# Reading a nanobody interface on a pilus formation protein

The surface this nanobody covers combines a loop running into a short helix, a neighbouring set of strands bearing a tyrosine and lysines, and a further loop rich in polar side chains. It belongs to a pilus formation protein N-terminal domain-containing protein from Gammaproteobacteria.

Target sequence: MKKLFLLPLLLLASNASLAKTPETIPDIIQLQGPYNVTIEQAQKSVVNLYVPYRGTAAVDITGPDKFISYTKNSNLLKVEIKSKGQIAAIQSSLDSKEVSTISLETECGRSIAVKIIGLSIKSDPSKVRPKLLATATSC

Starting nanobody: QVQLQESGGGLVEAGGSLRLSCLGSGLFDDFLVVGWFRQAPGKEREFVASISLVDGSTNYADSVKGRFTISRDNAKNTVYLQMSSLKPEDTAVYYCAGLDNRGYTVWGQGTQVTVSS

Predicted structure:
Amino acid sequence: MKKLFLLPLLLLASNASLAKTPETIPDIIQLQGPYNVTIEQAQKSVVNLYVPYRGTAAVDITGPDKFISYTKNSNLLKVEIKSKGQIAAIQSSLDSKEVSTISLETECGRSIAVKIIGLSIKSDPSKVRPKLLATATSC
Amino acid sequence: QVQLQESGGGLVEAGGSLRLSCLGSGLFDDFLVVGWFRQAPGKEREFVASISLVDGSTNYADSVKGRFTISRDNAKNTVYLQMSSLKPEDTAVYYCAGLDNRGYTVWGQGTQVTVSS
Repeated sequence: MKKLFLLPLLLLASNASLAKTPETIPDIIQLQGPYNVTIEQAQKSVVNLYVPYRGTAAVDITGPDKFISYTKNSNLLKVEIKSKGQIAAIQSSLDSKEVSTISLETECGRSIAVKIIGLSIKSDPSKVRPKLLATATSC
Repeated sequence: QVQLQESGGGLVEAGGSLRLSCLGSGLFDDFLVVGWFRQAPGKEREFVASISLVDGSTNYADSVKGRFTISRDNAKNTVYLQMSSLKPEDTAVYYCAGLDNRGYTVWGQGTQVTVSS
């Protein structure tokens, strides 16, 4: 029987699925657990992480890229590149509404600006541990 | 328990303007950032705009840059979304959301915006 109608099914599925990915990361949605973004979104954003006093945050990268270095502007932040460059772990001693910045550099030549904002001392550092997961599919 | 309340939604013709308001008691004492999201029928909720209550910096979705402006009025405990040059694709329920100073997100109940052609 007729073979011409086999083509349309695949095309309909691909046409319907292309919602445009935002270029930037919305400020308020990365706060309580892993938020998954592309590395391109992270590069085009200032990544805001709201971290308790003496709390922790992380920026992870998956795929063929990895973190190799960082720059920070405050001794109130401690940064460690872990897991063979897959994790930038951040510890913060910032108090409520205090702000400091980090720049994370990758082996593939990417740079991610991270702004750390202190939460109230009433925040629970065991429960509020923001994490961003950035996915790279290539260099 | 802090609550956020949107107002200002309604029906407007394409090319028109609306101003949404997000009111919360203690908004500027208890929140670090406030933003607007929207959800059209059959679509996922998407980011529209945000304003930091720490330093006043703003962020916008590409689809609304140049048409929408987020602002704040500290005296009224209110954040505004001024929407101009409205298009039918801006039709959605608009939600105010805020990050409180303990790291928890608070959502409003939403206000309908309908843009007719």

Numbering runs sequentially along each chain and follows no antibody scheme. All structures and binding effects here come from computation rather than experiment.

At the start, binder L32, V33 and L99 gather around target Y50, while framework residues F37 and F47 rest on target I28 and P26, respectively. Each round changes the reference, meaning the best design so far.

## Round 1: G35R and D55P

Binder G35 in CDR1 grazes target I28, and D55 in CDR2 forms a salt bridge with target K115. What happens when they become arginine and proline?

Predicted binding is greatly reduced, and no reliable pose emerges. Crowding by arginine or removal of the salt bridge could be responsible, but the pair cannot be separated here.

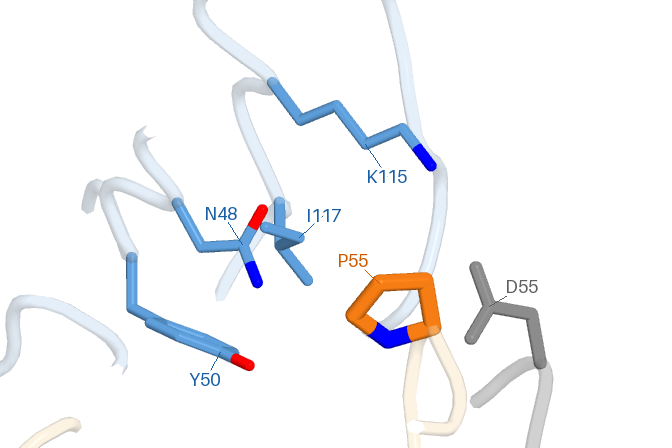
D55P is shown with target N48, Y50, K115 and I117, with the old side chain gray, the new one orange and target residues blue. Throughout, dashed lines are the polar contacts of just the one model drawn; only those that persist from model to model count as bonds in the text.

## Round 2: D55N

Can asparagine, similar in shape but neutral, stand in for binder D55 opposite target K115?

The change is predicted to be strongly deleterious. N55 only brushes K115, the binder shifts, and its V33 leaves target I28. The negative charge probably helps anchor CDR2.

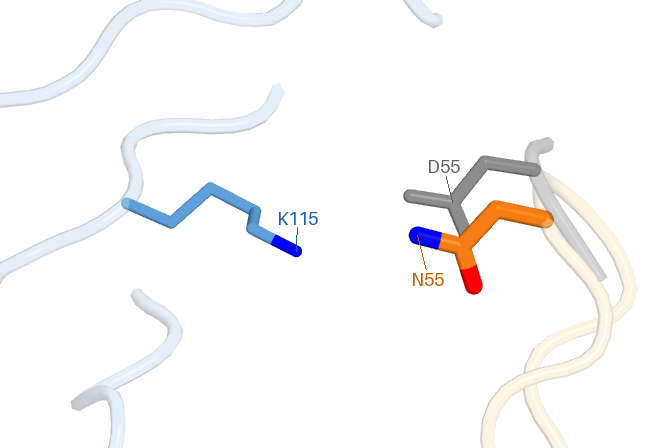
D55N is shown with target K115.

## Round 3: V33W and V54D

Binder V33 in CDR1 sits against target D27, I28 and Y50, while V54 in CDR2 skims target K97, V99 and I117. How do tryptophan and aspartate fare in their places?

The result is a predicted loss. The binder adopts a different pose, with W33 against target T71, N73 and T101 and hydrogen-bonded to the T101 backbone. D54 just reaches target K115. Tryptophan may be too large for the original site, though either change could contribute.

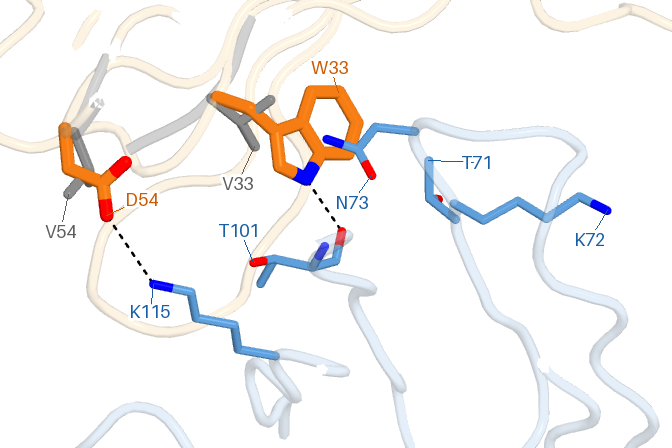
V33W and V54D are shown with target T71, K72, N73, T101 and K115, the old binder overlaid on the new pose.

## Round 4: Y104W

Binder Y104 in CDR3 lightly touches target Q32 and K127. What does a larger aromatic ring do here?

It is predicted to be very harmful, and the binder cannot be placed with confidence. Tyrosine's particular shape or hydroxyl may matter, but its faint contacts do not explain so large an effect.

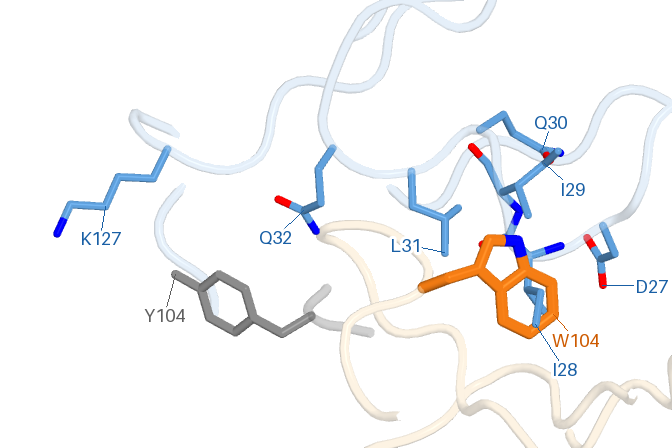
Y104W is overlaid on the earlier pose, with target D27 through Q32 and K127.

## Round 5: R102T and T105P

In CDR3, binder R102 makes a backbone hydrogen bond to target S123, and T105 grazes target L31. What follows from threonine at 102 and proline at 105?

Predicted binding is improved, and both changes enter the reference. T102 keeps the hydrogen bond and nestles against target K122 and S123. P105 brushes target Q30, while binder V33 loses its contact with target D27. A short, neutral residue may suit the lysine's neighbourhood, and proline may stiffen the loop, but neither earns the credit alone.

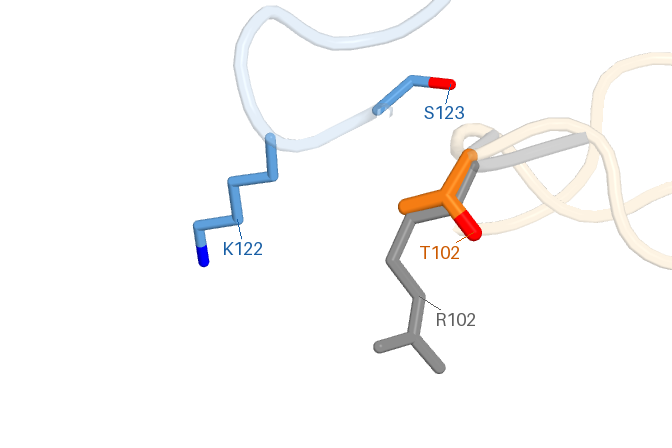
R102T is shown with target K122 and S123.

## Round 6: G98F

Binder G98 in CDR3 has no lasting contact with the target. What does phenylalanine bring?

It brings a large predicted loss. F98 finds no steady partner either, and the pose moves. The loop may depend on glycine's small size or backbone freedom.

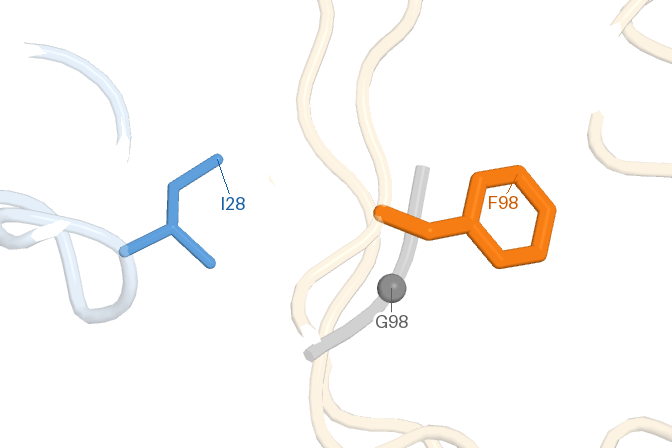
G98F is shown with target I28.

## Round 7: F28V and Y104D

Binder F28 in CDR1 skims target K97, and Y104 now rests on target V128. What if they become valine and aspartate?

The variant is far inferior by the score. V28 still skims K97, but D104 loses hold of the target. In the shifted pose, binder V33, F37 and F47 pick up target L31, D27 and Q30, respectively, while F47 leaves target P26 and T102 loses its bond to target S123. Removing the ring from V128 is one plausible cause.

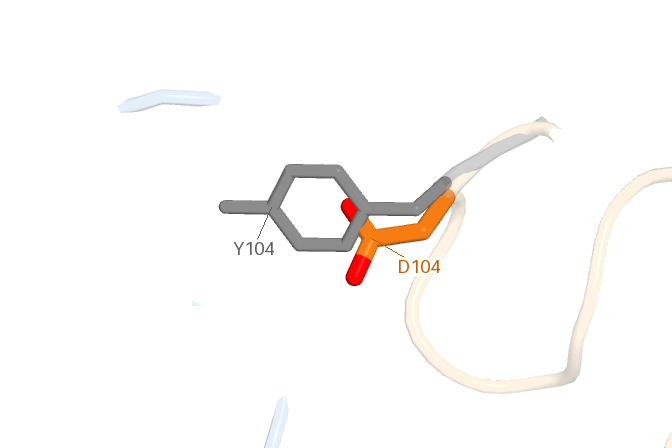
Y104D is shown with the old binder overlaid on the new pose and no target residue near enough to draw.

## Round 8: A97D

Binder A97, at the base of CDR3, makes no steady target contact. How is aspartate received there?

Predicted binding is reduced. D97 grazes target I28, and binder V33 comes away from target Y50. A charge is probably costly in these nonpolar surroundings.

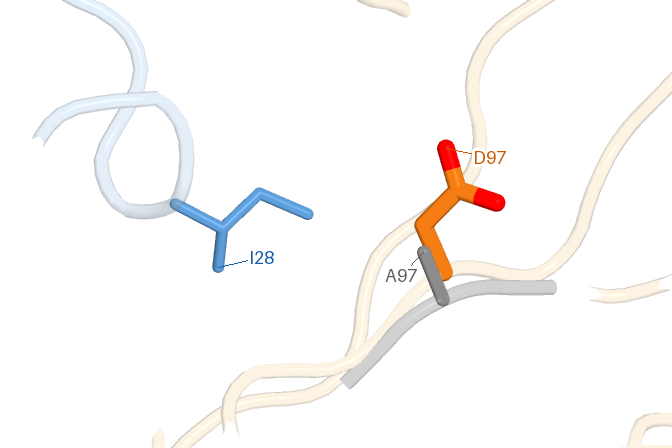
A97D is shown with target I28.

## Round 9: S50V and G98R

Binder S50 in CDR2 hydrogen-bonds to target D27, while G98 has no regular partner. Where do valine and arginine lead?

Together they are predicted to be strongly deleterious. Neither holds a target contact, the pose shifts, and binder F47 leaves target P26. Valine lacks the hydroxyl that bonded to D27, and arginine may disturb the loop, as phenylalanine seemed to.

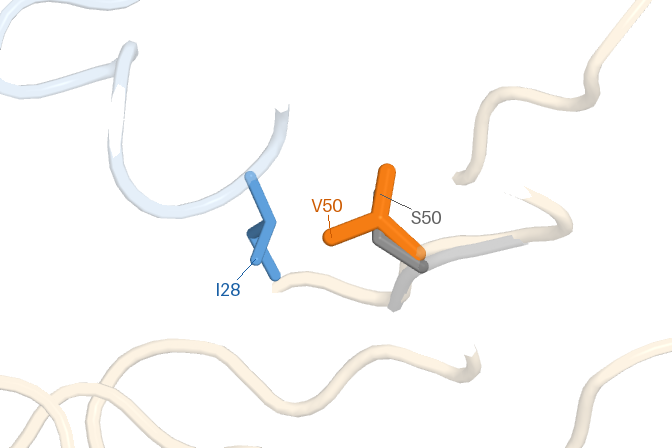
S50V is shown with target I28, the old binder overlaid on the new pose.

## Round 10: V34I

Binder V34 in CDR1 has no persistent contact with the target. Does the extra carbon of isoleucine matter?

The change is predicted to be beneficial and joins the reference. I34 also lacks a steady target partner, so the contacts offer no explanation. It may fill space within the nanobody and support neighbouring interface residues.

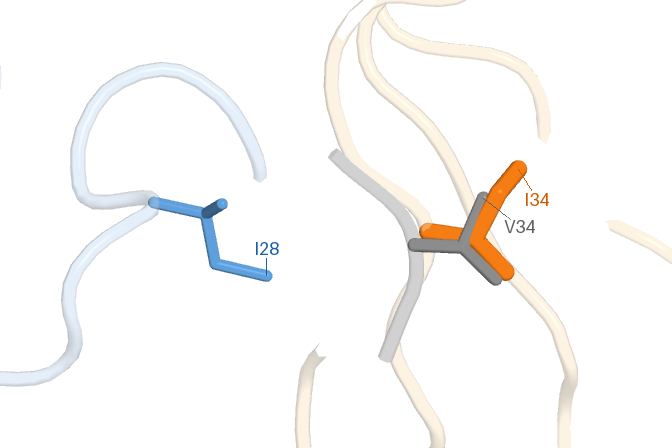
V34I is shown with target I28.

## Round 11: V33S and G98P

Binder V33 lies against target I28 and Y50, and G98 now brushes target L31. What comes of serine and proline at these positions?

The predicted loss is large, with no dependable pose. Serine offers less nonpolar surface and proline restricts the backbone, so either might unsettle the interface.

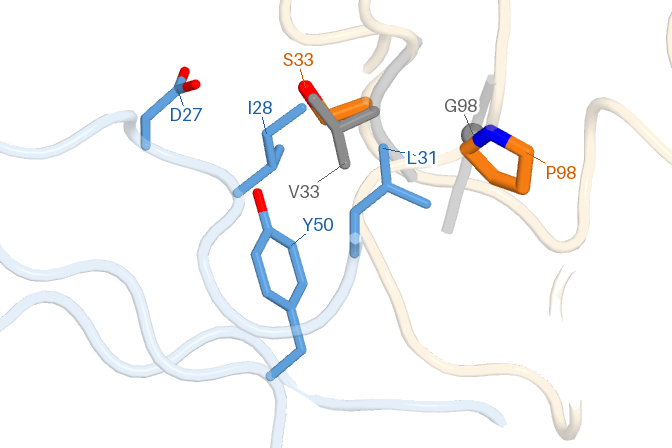
V33S and G98P are overlaid on the earlier pose, with target D27, I28, L31 and Y50.

## Round 12: D29Q and L99F

Binder D29 in CDR1 just reaches target K97, while L99 in CDR3 presses on target Q30 and Y50. How do glutamine and phenylalanine compare?

They are predicted to be very harmful, and the binder's placement becomes uncertain. A rigid ring may not fit leucine's space, or losing a negative charge near K97 may matter.

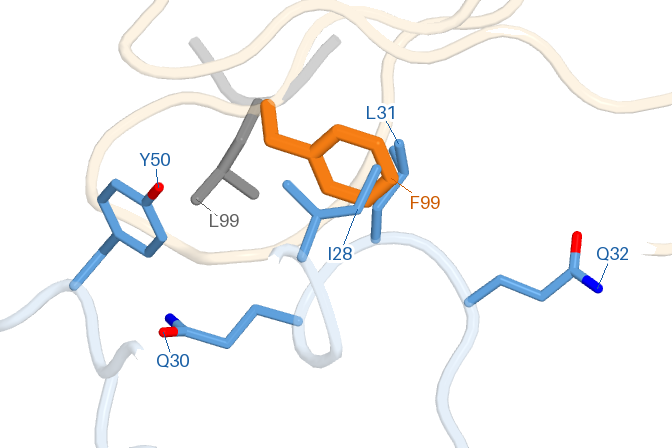
L99F is overlaid on the earlier pose, with target I28, Q30, L31, Q32 and Y50.

## Round 13: G35F

Binder G35 makes only glancing contact with target I28. What if phenylalanine faces that nonpolar side chain?

Predicted binding is sharply reduced. F35 does settle against target D27 and I28, but the pose shifts, parting binder V33 from I28 and binder F37 from target Q32. Glycine probably leaves room for the target, which would also fit the result with arginine.

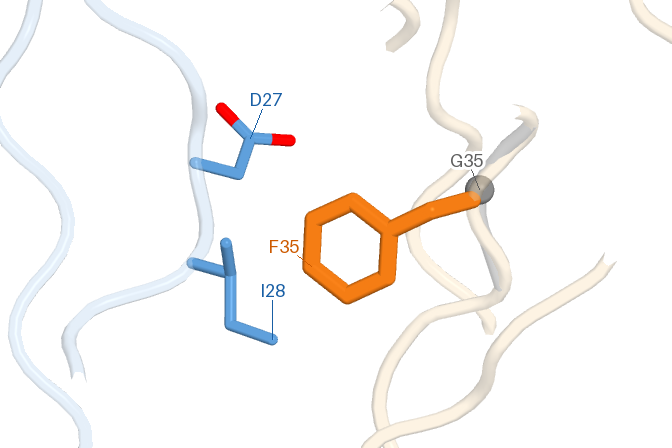
G35F is shown with target D27 and I28, the old binder overlaid on the new pose.

## Round 14: G98P

Binder G98 lightly touches target L31. What does proline do here when V33 stays in place?

Alone, it is predicted to be strongly deleterious, and no trustworthy pose is found. Every replacement tried here fits the inference that the loop needs glycine's compactness or flexibility.

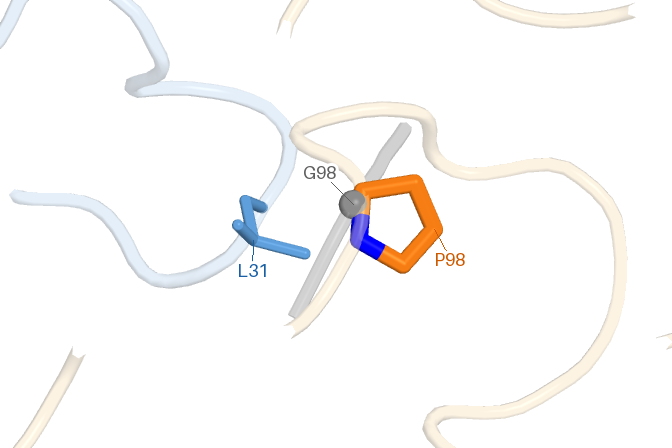
G98P is overlaid on the earlier pose, with target L31.

## Round 15: A97F and T102I

Binder A97 now rests on target L31, while T102 contacts target K122 and S123 and makes its backbone hydrogen bond. What happens with larger nonpolar residues at both?

The design is far inferior by the score. I102 preserves threonine's contacts, but F97 meets target I29 in a shifted pose. Binder V33 leaves target I28, and F37 leaves target L31 and Q32. Bulk at 97 seems the likelier cause, though it is not tested alone.

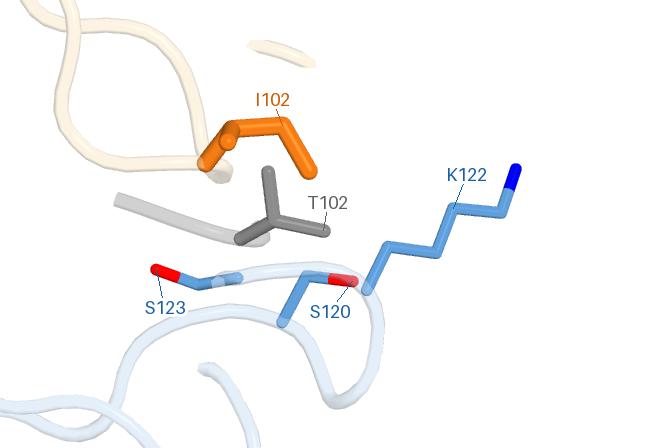
T102I is shown with target S120, K122 and S123.

## Round 16: T102E and P105T

Binder T102 lies against target K122 and S123, and P105 now sits on target L31. What about glutamate near that lysine, with threonine restored at 105?

The pair gives a predicted loss. E102 keeps the packing but loses the backbone bond to S123, and no salt bridge appears. T105 contacts target I29 and hydrogen-bonds to the target Q30 backbone, while binder V33 leaves target I28. The new contacts apparently do not make up for those lost.

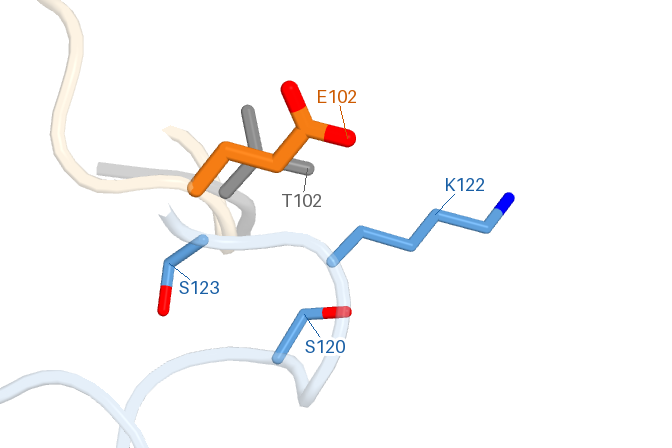
T102E is shown with target S120, K122 and S123, the old binder overlaid on the new pose.

## The resulting design

The best design is that of round 10, carrying V34I, R102T and T105P. Its predicted binding is improved over the start, and its interface is modelled with confidence.

Final nanobody: QVQLQESGGGLVEAGGSLRLSCLGSGLFDDFLVIGWFRQAPGKEREFVASISLVDGSTNYADSVKGRFTISRDNAKNTVYLQMSSLKPEDTAVYYCAGLDNTGYPVWGQGTQVTVSS

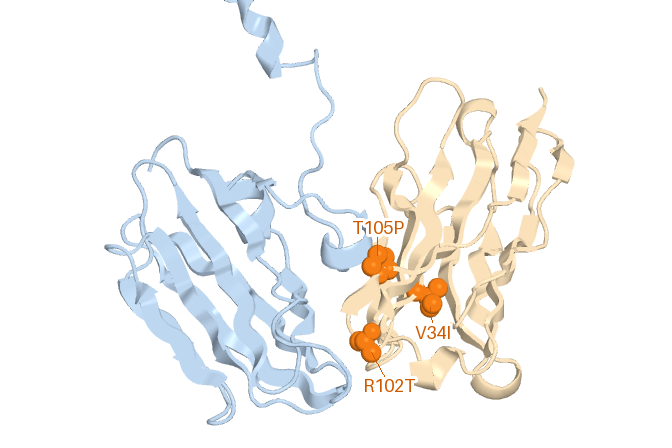
The final complex is shown with the target pale blue, the binder pale orange and side chains that differ from the start as orange spheres.

## What this target wants from a binder

The predictions favor a nonpolar centre. Binder L32, V33 and L99 surround target Y50, the aromatic F37 and F47 together cover target P26, I28 and L31, and A97 and P105 also meet L31. Framework R45 and W107 engage target Q32.

Around that centre, they favor a negative charge at binder position 55 for target K115, a small hydrogen-bonding residue at 50 for target D27, and tyrosine at 104 against target V128. Binder N101 and T102 add backbone hydrogen bonds to target S120 and S123. Threonine at 102 and proline at 105 are favored as a pair, and isoleucine at 34 on its own.

The predictions argue against replacing the glycines at 35 and 98, neutralizing 55 or placing a negative charge at 97. Paired changes also suggest avoiding large rings at 33, 97 and 99. In these models, new contacts do not pay when they displace the existing fit.